User: The target is Immunity protein 10 from Flavobacteriales, or possibly one domain of it, and the binder is a nanobody.

Target sequence: MDFIAKEISISDEGFGITISICQKEDKYNPNIDLSFEEIVNSMGKYILLQKTYAEDEFETDYYYFESHDKDNCGELDDYEIVLSHSEFIIKAPNFKYKIGIDSDSILFDELKQALQYFTKDKGKLIVL

Starting nanobody: EVQLVESGGGLVQAGGSLRLSCVASGIRFSPFYTAWYRQPPGNERDWVATIYGHRIYSADSVKGRFTVSRDNAKNTLYLQMNSLEPEDTATYYCWDFYRDIWGQGTLVTVSS

Backbone model:
Amino acid sequence: MDFIAKEISISDEGFGITISICQKEDKYNPNIDLSFEEIVNSMGKYILLQKTYAEDEFETDYYYFESHDKDNCGELDDYEIVLSHSEFIIKAPNFKYKIGIDSDSILFDELKQALQYFTKDKGKLIVL
Amino acid sequence: EVQLVESGGGLVQAGGSLRLSCVASGIRFSPFYTAWYRQPPGNERDWVATIYGHRIYSADSVKGRFTVSRDNAKNTLYLQMNSLEPEDTATYYCWDFYRDIWGQGTLVTVSS
Repeated sequence: MDFIAKEISISDEGFGITISICQKEDKYNPNIDLSFEEIVNSMGKYILLQKTYAEDEFETDYYYFESHDKDNCGELDDYEIVLSHSEFIIKAPNFKYKIGIDSDSILFDELKQALQYFTKDKGKLIVL
Repeated sequence: EVQLVESGGGLVQAGGSLRLSCVASGIRFSPFYTAWYRQPPGNERDWVATIYGHRIYSADSVKGRFTVSRDNAKNTLYLQMNSLEPEDTATYYCWDFYRDIWGQGTLVTVSS
């Protein structure tokens, strides 16, 4: 178990979709003067998935991953996601994250739908 | 070398909208901490908004009107500006924390 998530965010960007799974809730409603270090510490460990839609028939959708570990960021190519009500697991050739989640049925369905969109044409999703 | 290039500025009437872009070229754009600043004519550079991961923070003066997003496929940071006011007139800059580098700026002029 790499961490236990306290916050899951799903955003429709227009150009794509962003899914973030974060160790810490944003307990602070920040003002103008937050330092970079305060912002970083407010998240703790996290992962972020972003799918950017192809703009025309000559492009393909772009699949992006980042985490609190800066070495584990960039384009996703081969990956598998396993989702249950208590865990989120992502596996790729050069990294793996196993994340505890505590989802109710509404959050689970939203996350499942977002991950279905994310894995529709690349990667694999297994729902337990 | 990483370079930041802002674009999308121009003249717009009050109440209008603009979308600014900041494109990172070179080695790579910083994925964790990027921000928009603005410098009104004759004034100092003021913070506008910051994005780190999915977390977005903005100055009280632009909350609800300006939003930030990041398209990682294009190494591009966006600033969507809605309900523009004459007080938003400024040169807008993006900033990369890791390299402490600034773009050249893009001018936004909001007329009454």

What is the site like?

Model: It spans a helical stretch bearing Phe36, Ile39, Val40 and Met43, strands carrying Glu7, Cys22 and Tyr46, and loops that include Asp26. Numbering runs sequentially along each chain, not by an antibody scheme. Every structure and binding outcome here is computed, with nothing measured.

User: The first step puts methionine in place of the binder's Pro31, a CDR1 residue touching target Glu66. Is the target predicted to be bound less tightly?

Model: No, about equally tightly, so the starting design remains the running best. Methionine finds no lasting partner, suggesting that the Glu66 contact matters little here.

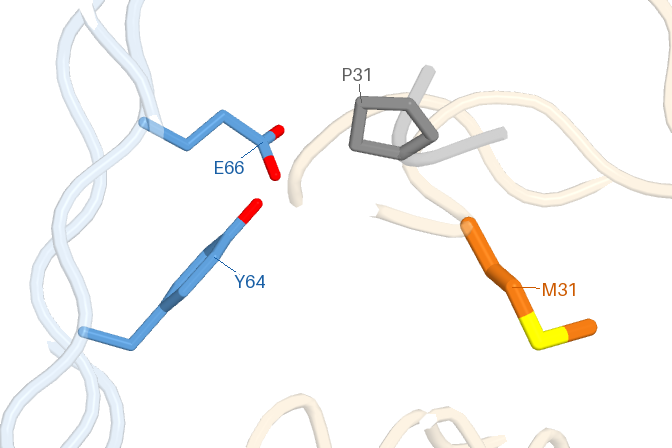
Methionine in place of Pro31, near target Tyr64 and Glu66, with the old side chain gray, the new one orange and target residues blue. These views use one predicted model apiece and draw its polar contacts as dashes; some don't hold up in repeat predictions, and the text doesn't count them.

User: In CDR2, Arg55 forms a salt bridge with target Glu7, hydrogen bonds to Lys24 and Ser42, and touches Asp26 and Met43. What is the predicted net effect of lysine there?

Model: A large loss in predicted binding, so arginine stays. Lysine keeps the salt bridge but loses target Ser42 and Met43. Charge alone seems insufficient: arginine's broad guanidinium group can reach more partners at once.

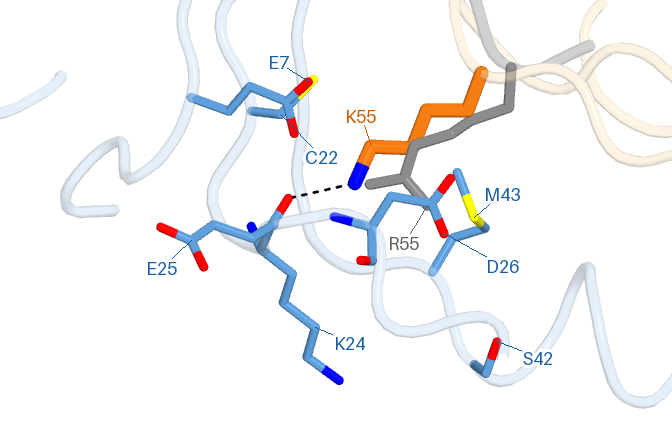
Lysine in place of Arg55, with target Glu7, Lys24, Asp26, Ser42 and Met43.

User: Next come leucine in place of Tyr33, serine in place of His54 and tyrosine in place of Phe97. Tyr33 and Phe97 touch target Phe36, while His54 hydrogen bonds to target Glu7 and Ser20. Explain what these do to binding.

Model: They impair predicted binding and are dropped. The nanobody docks differently, with Leu33 and Tyr97 both reaching target Val40 and Ser54 left without a stable contact. No single replacement can be blamed.

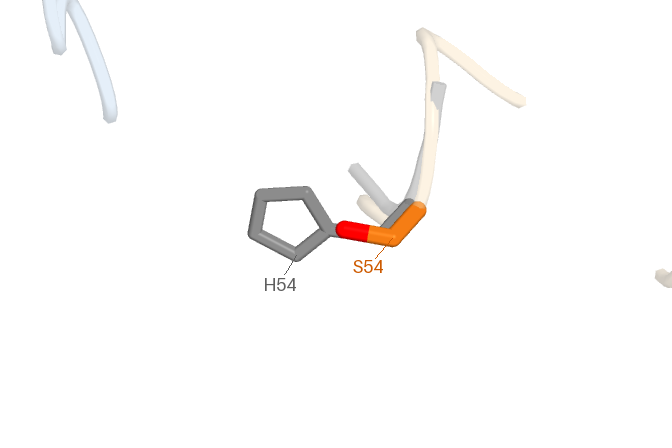
Serine in place of His54, with the old binder overlaid on the new pose and no target residue close enough to draw.

User: Tyr52, in CDR2, lies against target Ile39, Val40, Met43 and Tyr46. With lysine in its place, which way does predicted binding move?

Model: Sharply downward, so tyrosine stays. Lysine gains a salt bridge to target Asp26 and a hydrogen bond to Ser42, but gives up Val40 and Tyr46. A thin, charged chain probably covers this hydrophobic patch poorly.

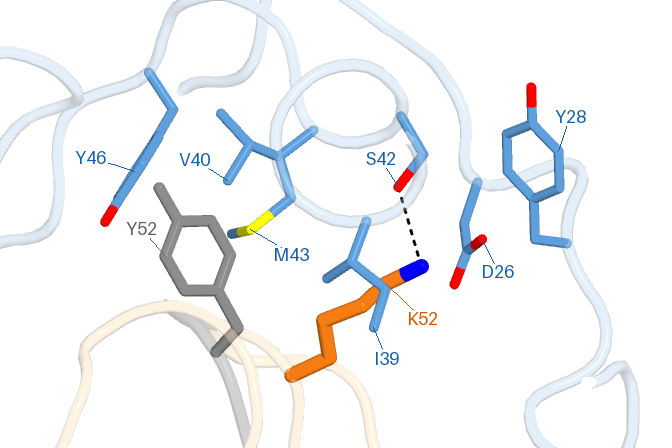
Lysine in place of Tyr52, with target Asp26, Ile39, Val40, Ser42, Met43 and Tyr46.

User: Besides its hydrogen bonds, the binder's His54 touches target Ser9 and Cys22. Does proline in its place improve on the running best?

Model: Yes, predicted binding improves, and this becomes the running best. Proline gives up the hydrogen bonds and nestles against target Cys22, Met43 and Tyr46, while binder Ser30 gains bonds to target Tyr64 and Glu66. The nonpolar ring likely suits this hollow and may stiffen CDR2.

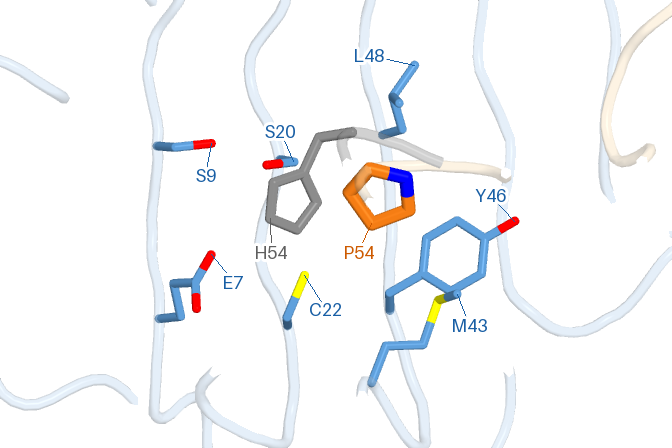
Proline in place of His54, with target Glu7, Ser20, Cys22, Met43 and Tyr46.

User: Phe97, in CDR3, rests against target Phe36. Will the target be bound less tightly with tyrosine in its place, this time alone?

Model: No, more tightly in the prediction, so Tyr97 joins Pro54 in the running best. The ring still meets target Phe36 and the hydroxyl has no evident partner, so its contacts don't explain the gain.

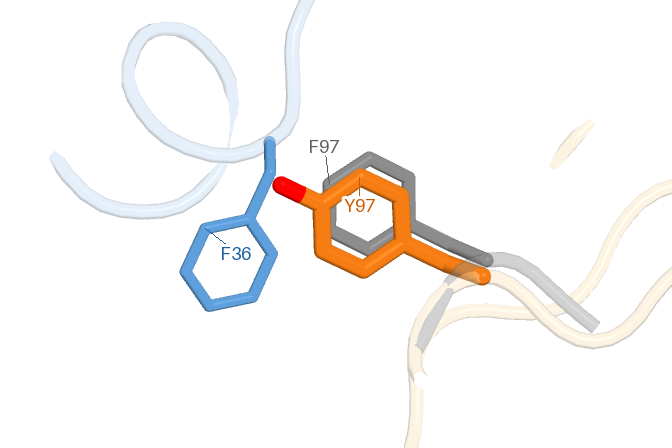
Tyrosine in place of Phe97, beside target Phe36.

User: The binder's Tyr52 now touches target Phe36, Ile39, Val40 and Met43. What is the net effect of leucine in its place?

Model: A net loss in predicted binding, and it is not kept. Leucine holds target Ile39 and Met43 but misses Phe36 and Val40. The patch seems to need a large ring as well as hydrophobicity.

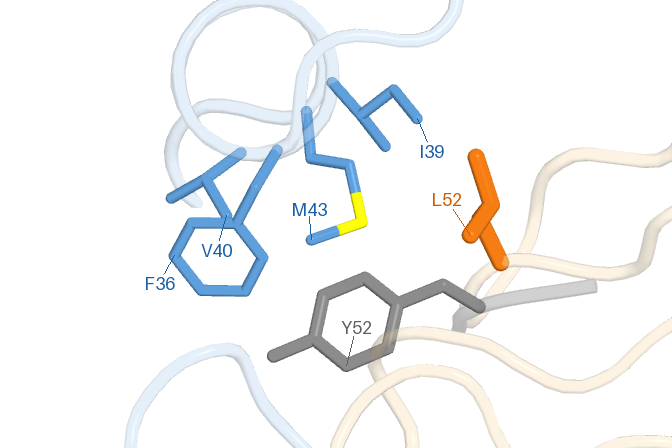
Leucine in place of Tyr52, with target Phe36, Ile39, Val40 and Met43.

User: Explain what happens with aspartate in place of Pro54, which sits against target Cys22, Met43 and Tyr46.

Model: It severely impairs predicted binding, so proline stays. The nanobody shifts, and aspartate trades those contacts for hydrogen bonds to target Ser9 and Ser20. These probably cannot repay the cost of burying a charge near nonpolar side chains.

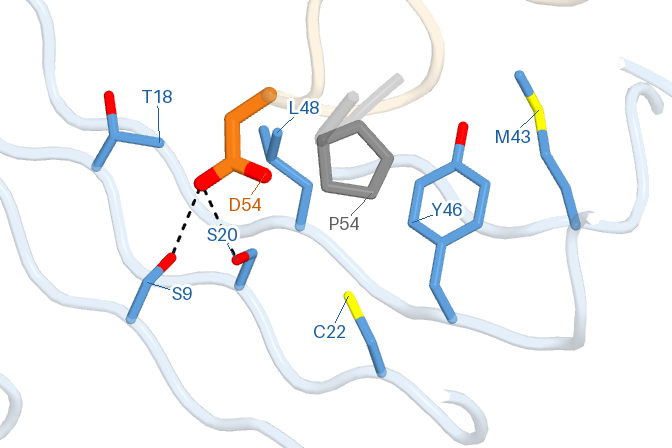
Aspartate in place of Pro54, with target Ser9, Ser20, Cys22, Met43 and Tyr46.

User: Now take methionine in place of Ser30, arginine in place of Tyr52 and arginine in place of Tyr98. Ser30 hydrogen bonds to target Tyr64, Tyr52 covers the helical patch, and Tyr98 has no stable contact. Which way does binding go?

Model: Predicted binding deteriorates greatly, and none is kept. The binder moves, Met30 loses the hydrogen bond, and Arg98 reaches target Ser67 and Lys70. Arg52 pairs with target Asp26 and abandons Val40, echoing lysine, though its share of the loss is unknown.

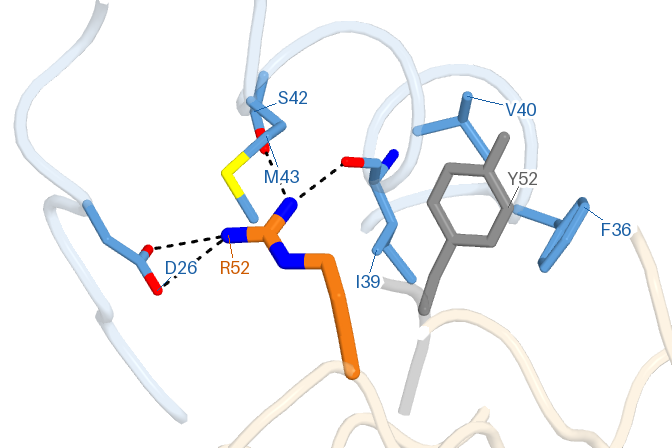
Arginine in place of Tyr52, with target Asp26, Phe36, Ile39, Val40, Ser42 and Met43.

User: Phe32, in CDR1, has no lasting target contact in the running best. Does histidine in its place improve binding?

Model: No, predicted binding declines, so phenylalanine stays. Histidine touches target Lys70, but binder Arg55 loses its hold on target Ile39 and Ser42. The effect may be indirect, through how the loops sit.

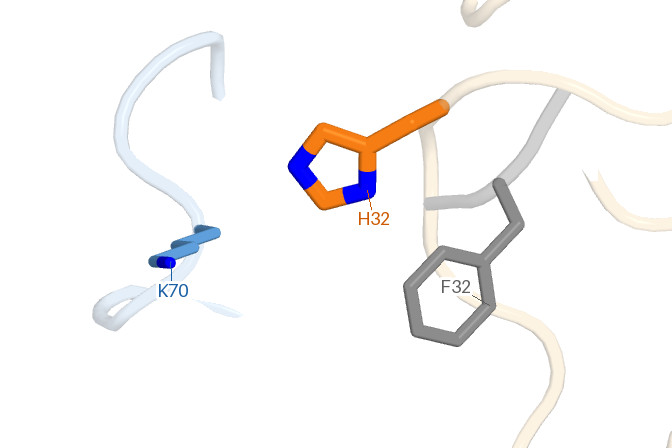
Histidine in place of Phe32, beside target Lys70.

User: The binder's Tyr98 also lacks a steady partner. Is the target bound less tightly with phenylalanine in its place?

Model: No, about as tightly in the prediction, and the running best stands. Phenylalanine reaches target Phe36, but contacts made by binder Pro31 and Tyr33 slip, perhaps cancelling any benefit.

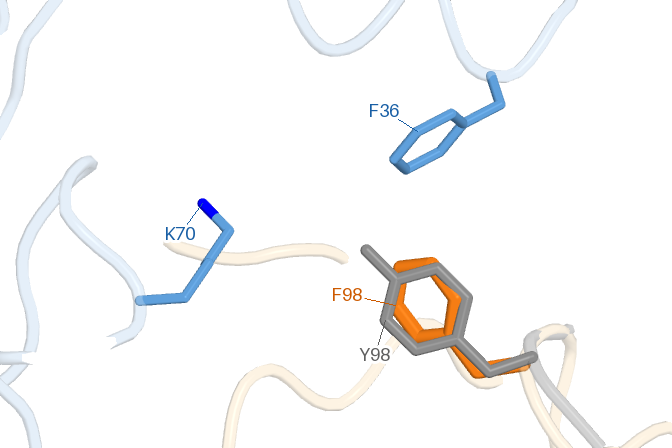
Phenylalanine in place of Tyr98, with target Phe36 and Lys70.

User: What is the net effect of isoleucine in place of Arg28, phenylalanine in place of Tyr52 and alanine in place of Pro54? Arg28 has no stable contact, while the other two flank target Met43.

Model: A large net loss in predicted binding, so all are discarded. Ile28 finds no partner, Phe52 loses target Phe36, and Ala54 only grazes target Ser20, Met43 and Leu48. An underfilled hollow is a plausible cause, but this step cannot isolate it.

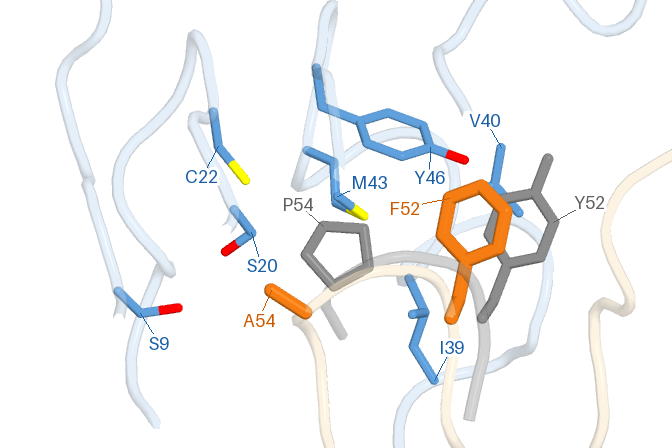
Phenylalanine in place of Tyr52 and alanine in place of Pro54, with target Cys22, Ile39, Val40, Met43 and Tyr46.

User: Tyr33, in CDR1, now hydrogen bonds to target Asp33 and the Leu34 backbone, and touches Phe36 and Ile39. Explain what tryptophan in its place does.

Model: It impairs predicted binding and is dropped. Only the contact with target Phe36 survives, and binder Tyr37 loses its bond to target Asp33. The bulkier ring may fit awkwardly here.

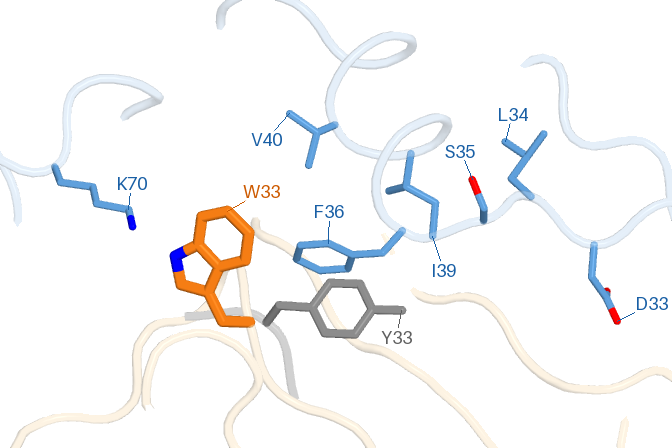
Tryptophan in place of Tyr33, with target Asp33, Leu34, Phe36 and Ile39.

User: And with threonine in place of that same Tyr33, which direction does binding take?

Model: Downward in the prediction, so tyrosine stays. Threonine likewise keeps only target Phe36. It is probably too short to reach the loop and offers little nonpolar surface in return.

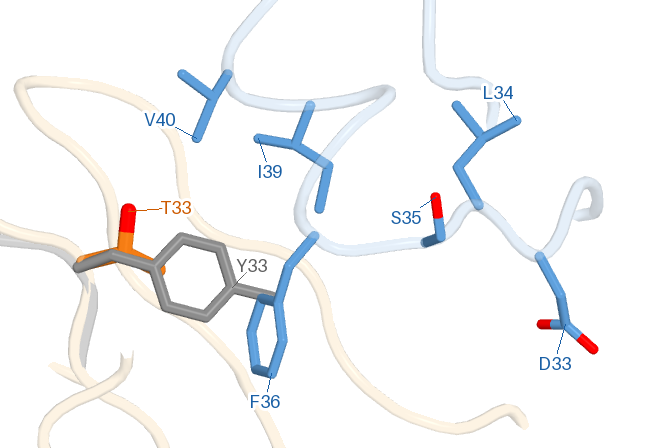
Threonine in place of Tyr33, with target Asp33, Leu34, Phe36 and Ile39.

User: Consider glutamine in place of Ser30, leucine in place of Tyr33 and aspartate in place of Arg99. Ser30 bonds to target Tyr64, Tyr33 to target Asp33 and Leu34, and Arg99 has no steady partner. Does this improve on the running best?

Model: Yes, predicted binding improves, and all three are carried forward. Gln30 touches target Cys73, Leu33 keeps only Phe36, and Asp99 has no lasting contact. In the framework, Tyr37 gains target Phe36, and Trp47 gains target Pro30 and Leu34. That packing may offset the lost hydrogen bonds, but no single replacement can take the credit.

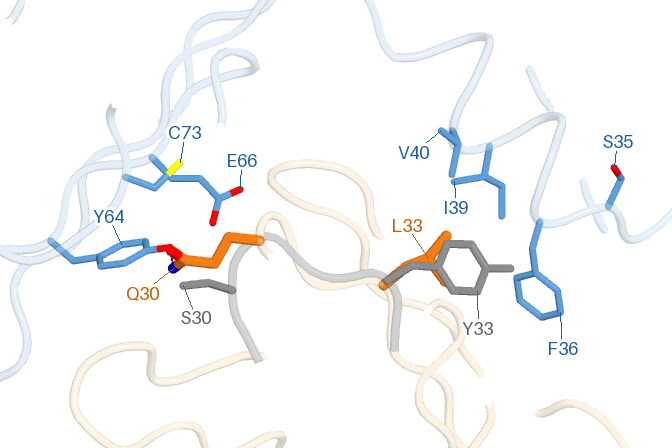
Leucine in place of Tyr33 and glutamine in place of Ser30, with target Phe36, Tyr64 and Cys73.

User: Next are tyrosine in place of Thr50, arginine in place of Tyr57 and arginine in place of Tyr97. Thr50 and Tyr97 touch target Phe36, while Tyr57 bonds to target Asp26 and lies against Tyr28, Pro30 and Ile39. Is the target bound less tightly?

Model: Yes, less tightly in the prediction, so none is kept. Tyr50 meets target Ile39, Arg97 stays by Phe36, and Arg57 makes only a salt bridge with Asp26. The recently gained framework contacts vanish too, so lost packing may be the collective cost.

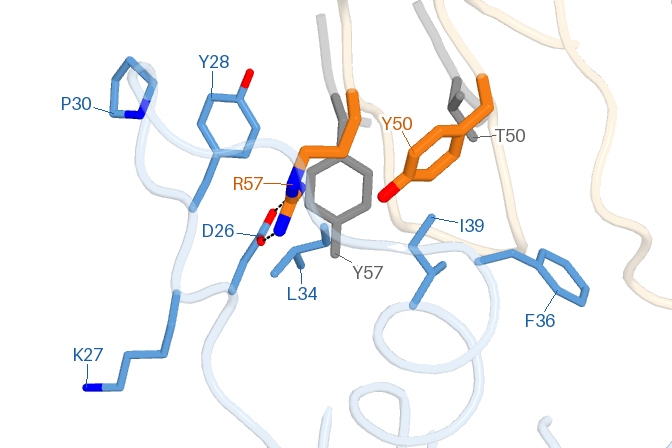
Arginine in place of Tyr57 and tyrosine in place of Thr50, with target Asp26, Tyr28, Pro30, Phe36 and Ile39.

User: What is the net effect of lysine alone in place of Tyr97, the neighbour of target Phe36?

Model: A net loss in predicted binding, so tyrosine stays. Lysine leaves Phe36 for a salt bridge with target Asp33 and a bond to the Leu34 backbone. An aromatic contact appears to be worth more here than an ion pair.

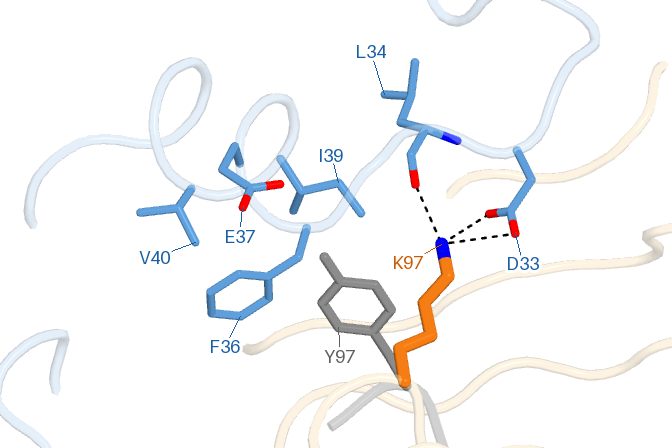
Lysine in place of Tyr97, with target Asp33, Leu34 and Phe36.

User: Explain the effect of phenylalanine in place of Tyr52, lysine in place of Arg55 and lysine in place of Tyr57. Tyr52 covers target Ile39, Val40 and Met43, Arg55 pairs with Glu7 and Asp26, and Tyr57 lines the Asp26 loop.

Model: Together they impair predicted binding and are dropped. Phe52 loses target Val40, Lys55 keeps Glu7 but loses Asp26 and Met43, and Lys57 only pairs with Asp26. Thinner coverage across CDR2 is a likely cause.

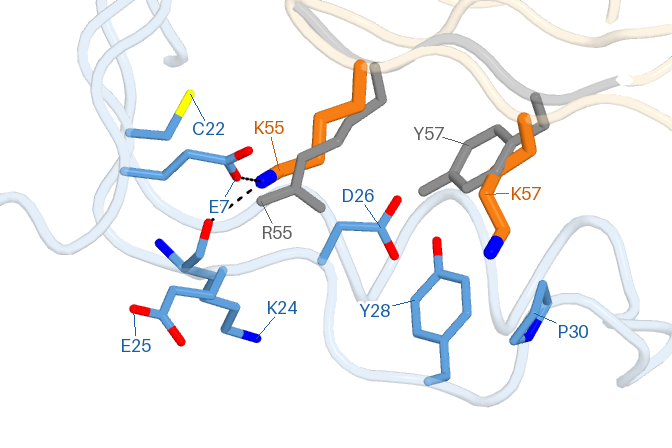
Lysine in place of both Arg55 and Tyr57, with target Glu7, Lys24, Asp26, Tyr28 and Pro30.

User: The binder's Pro31 still touches target Glu66. With leucine in its place, which way does binding move?

Model: Downward in the prediction, so proline stays. Leucine finds no partner, and binder Trp47 and Tyr57 lose contacts. Methionine gave up Glu66 without penalty in the starting design, so that contact alone doesn't explain the decline.

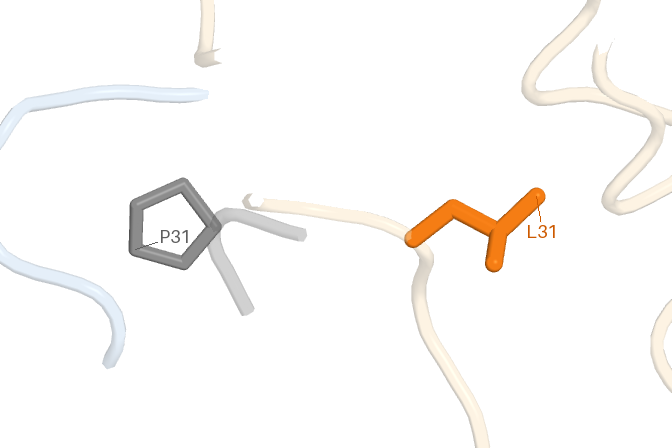
Leucine in place of Pro31, with the old binder overlaid on the new pose and no target residue close enough to draw.

User: Which design is best overall?

Model: The one carrying Gln30, Leu33, Pro54, Tyr97 and Asp99. It is predicted to bind far better than the starting nanobody, with a confidently modelled interface.

Final sequence: EVQLVESGGGLVQAGGSLRLSCVASGIRFQPFLTAWYRQPPGNERDWVATIYGPRIYSADSVKGRFTVSRDNAKNTLYLQMNSLEPEDTATYYCWDYYDDIWGQGTLVTVSS

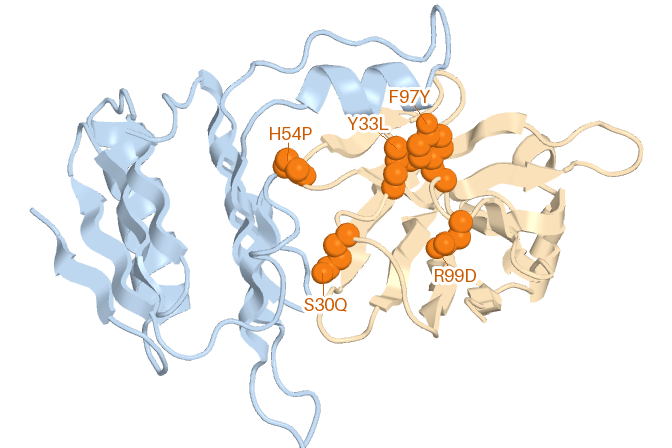
The whole final complex, with the target pale blue, the binder pale orange and side chains that differ from the start as orange spheres.

User: What does this target want from a binder?

Model: The predictions favor close packing around its helical stretch, led by CDR2. That means tyrosine at binder position 52 over target Ile39, Val40 and Met43, a compact nonpolar proline at 54 against Cys22, Tyr46 and Leu48, and arginine at 55 to engage Glu7 and Asp26. Tyrosine at 57 covers the adjoining loop, although it was only replaced in combinations.

Target Phe36 is best served by a largely hydrophobic surround, including binder Leu33, Tyr37, Trp95 and Tyr97. Framework residues 69 to 74 also meet target Phe15, Gln50, Thr52 and Glu55, but their preferences are untested.

The predictions argue against charges at binder positions 52, 54 and 97, lysine at 55, and tryptophan or threonine at 33, and they favor keeping Pro31 and Phe32. Above all, they disfavor trading a well-packed ring for a new salt bridge or hydrogen bond.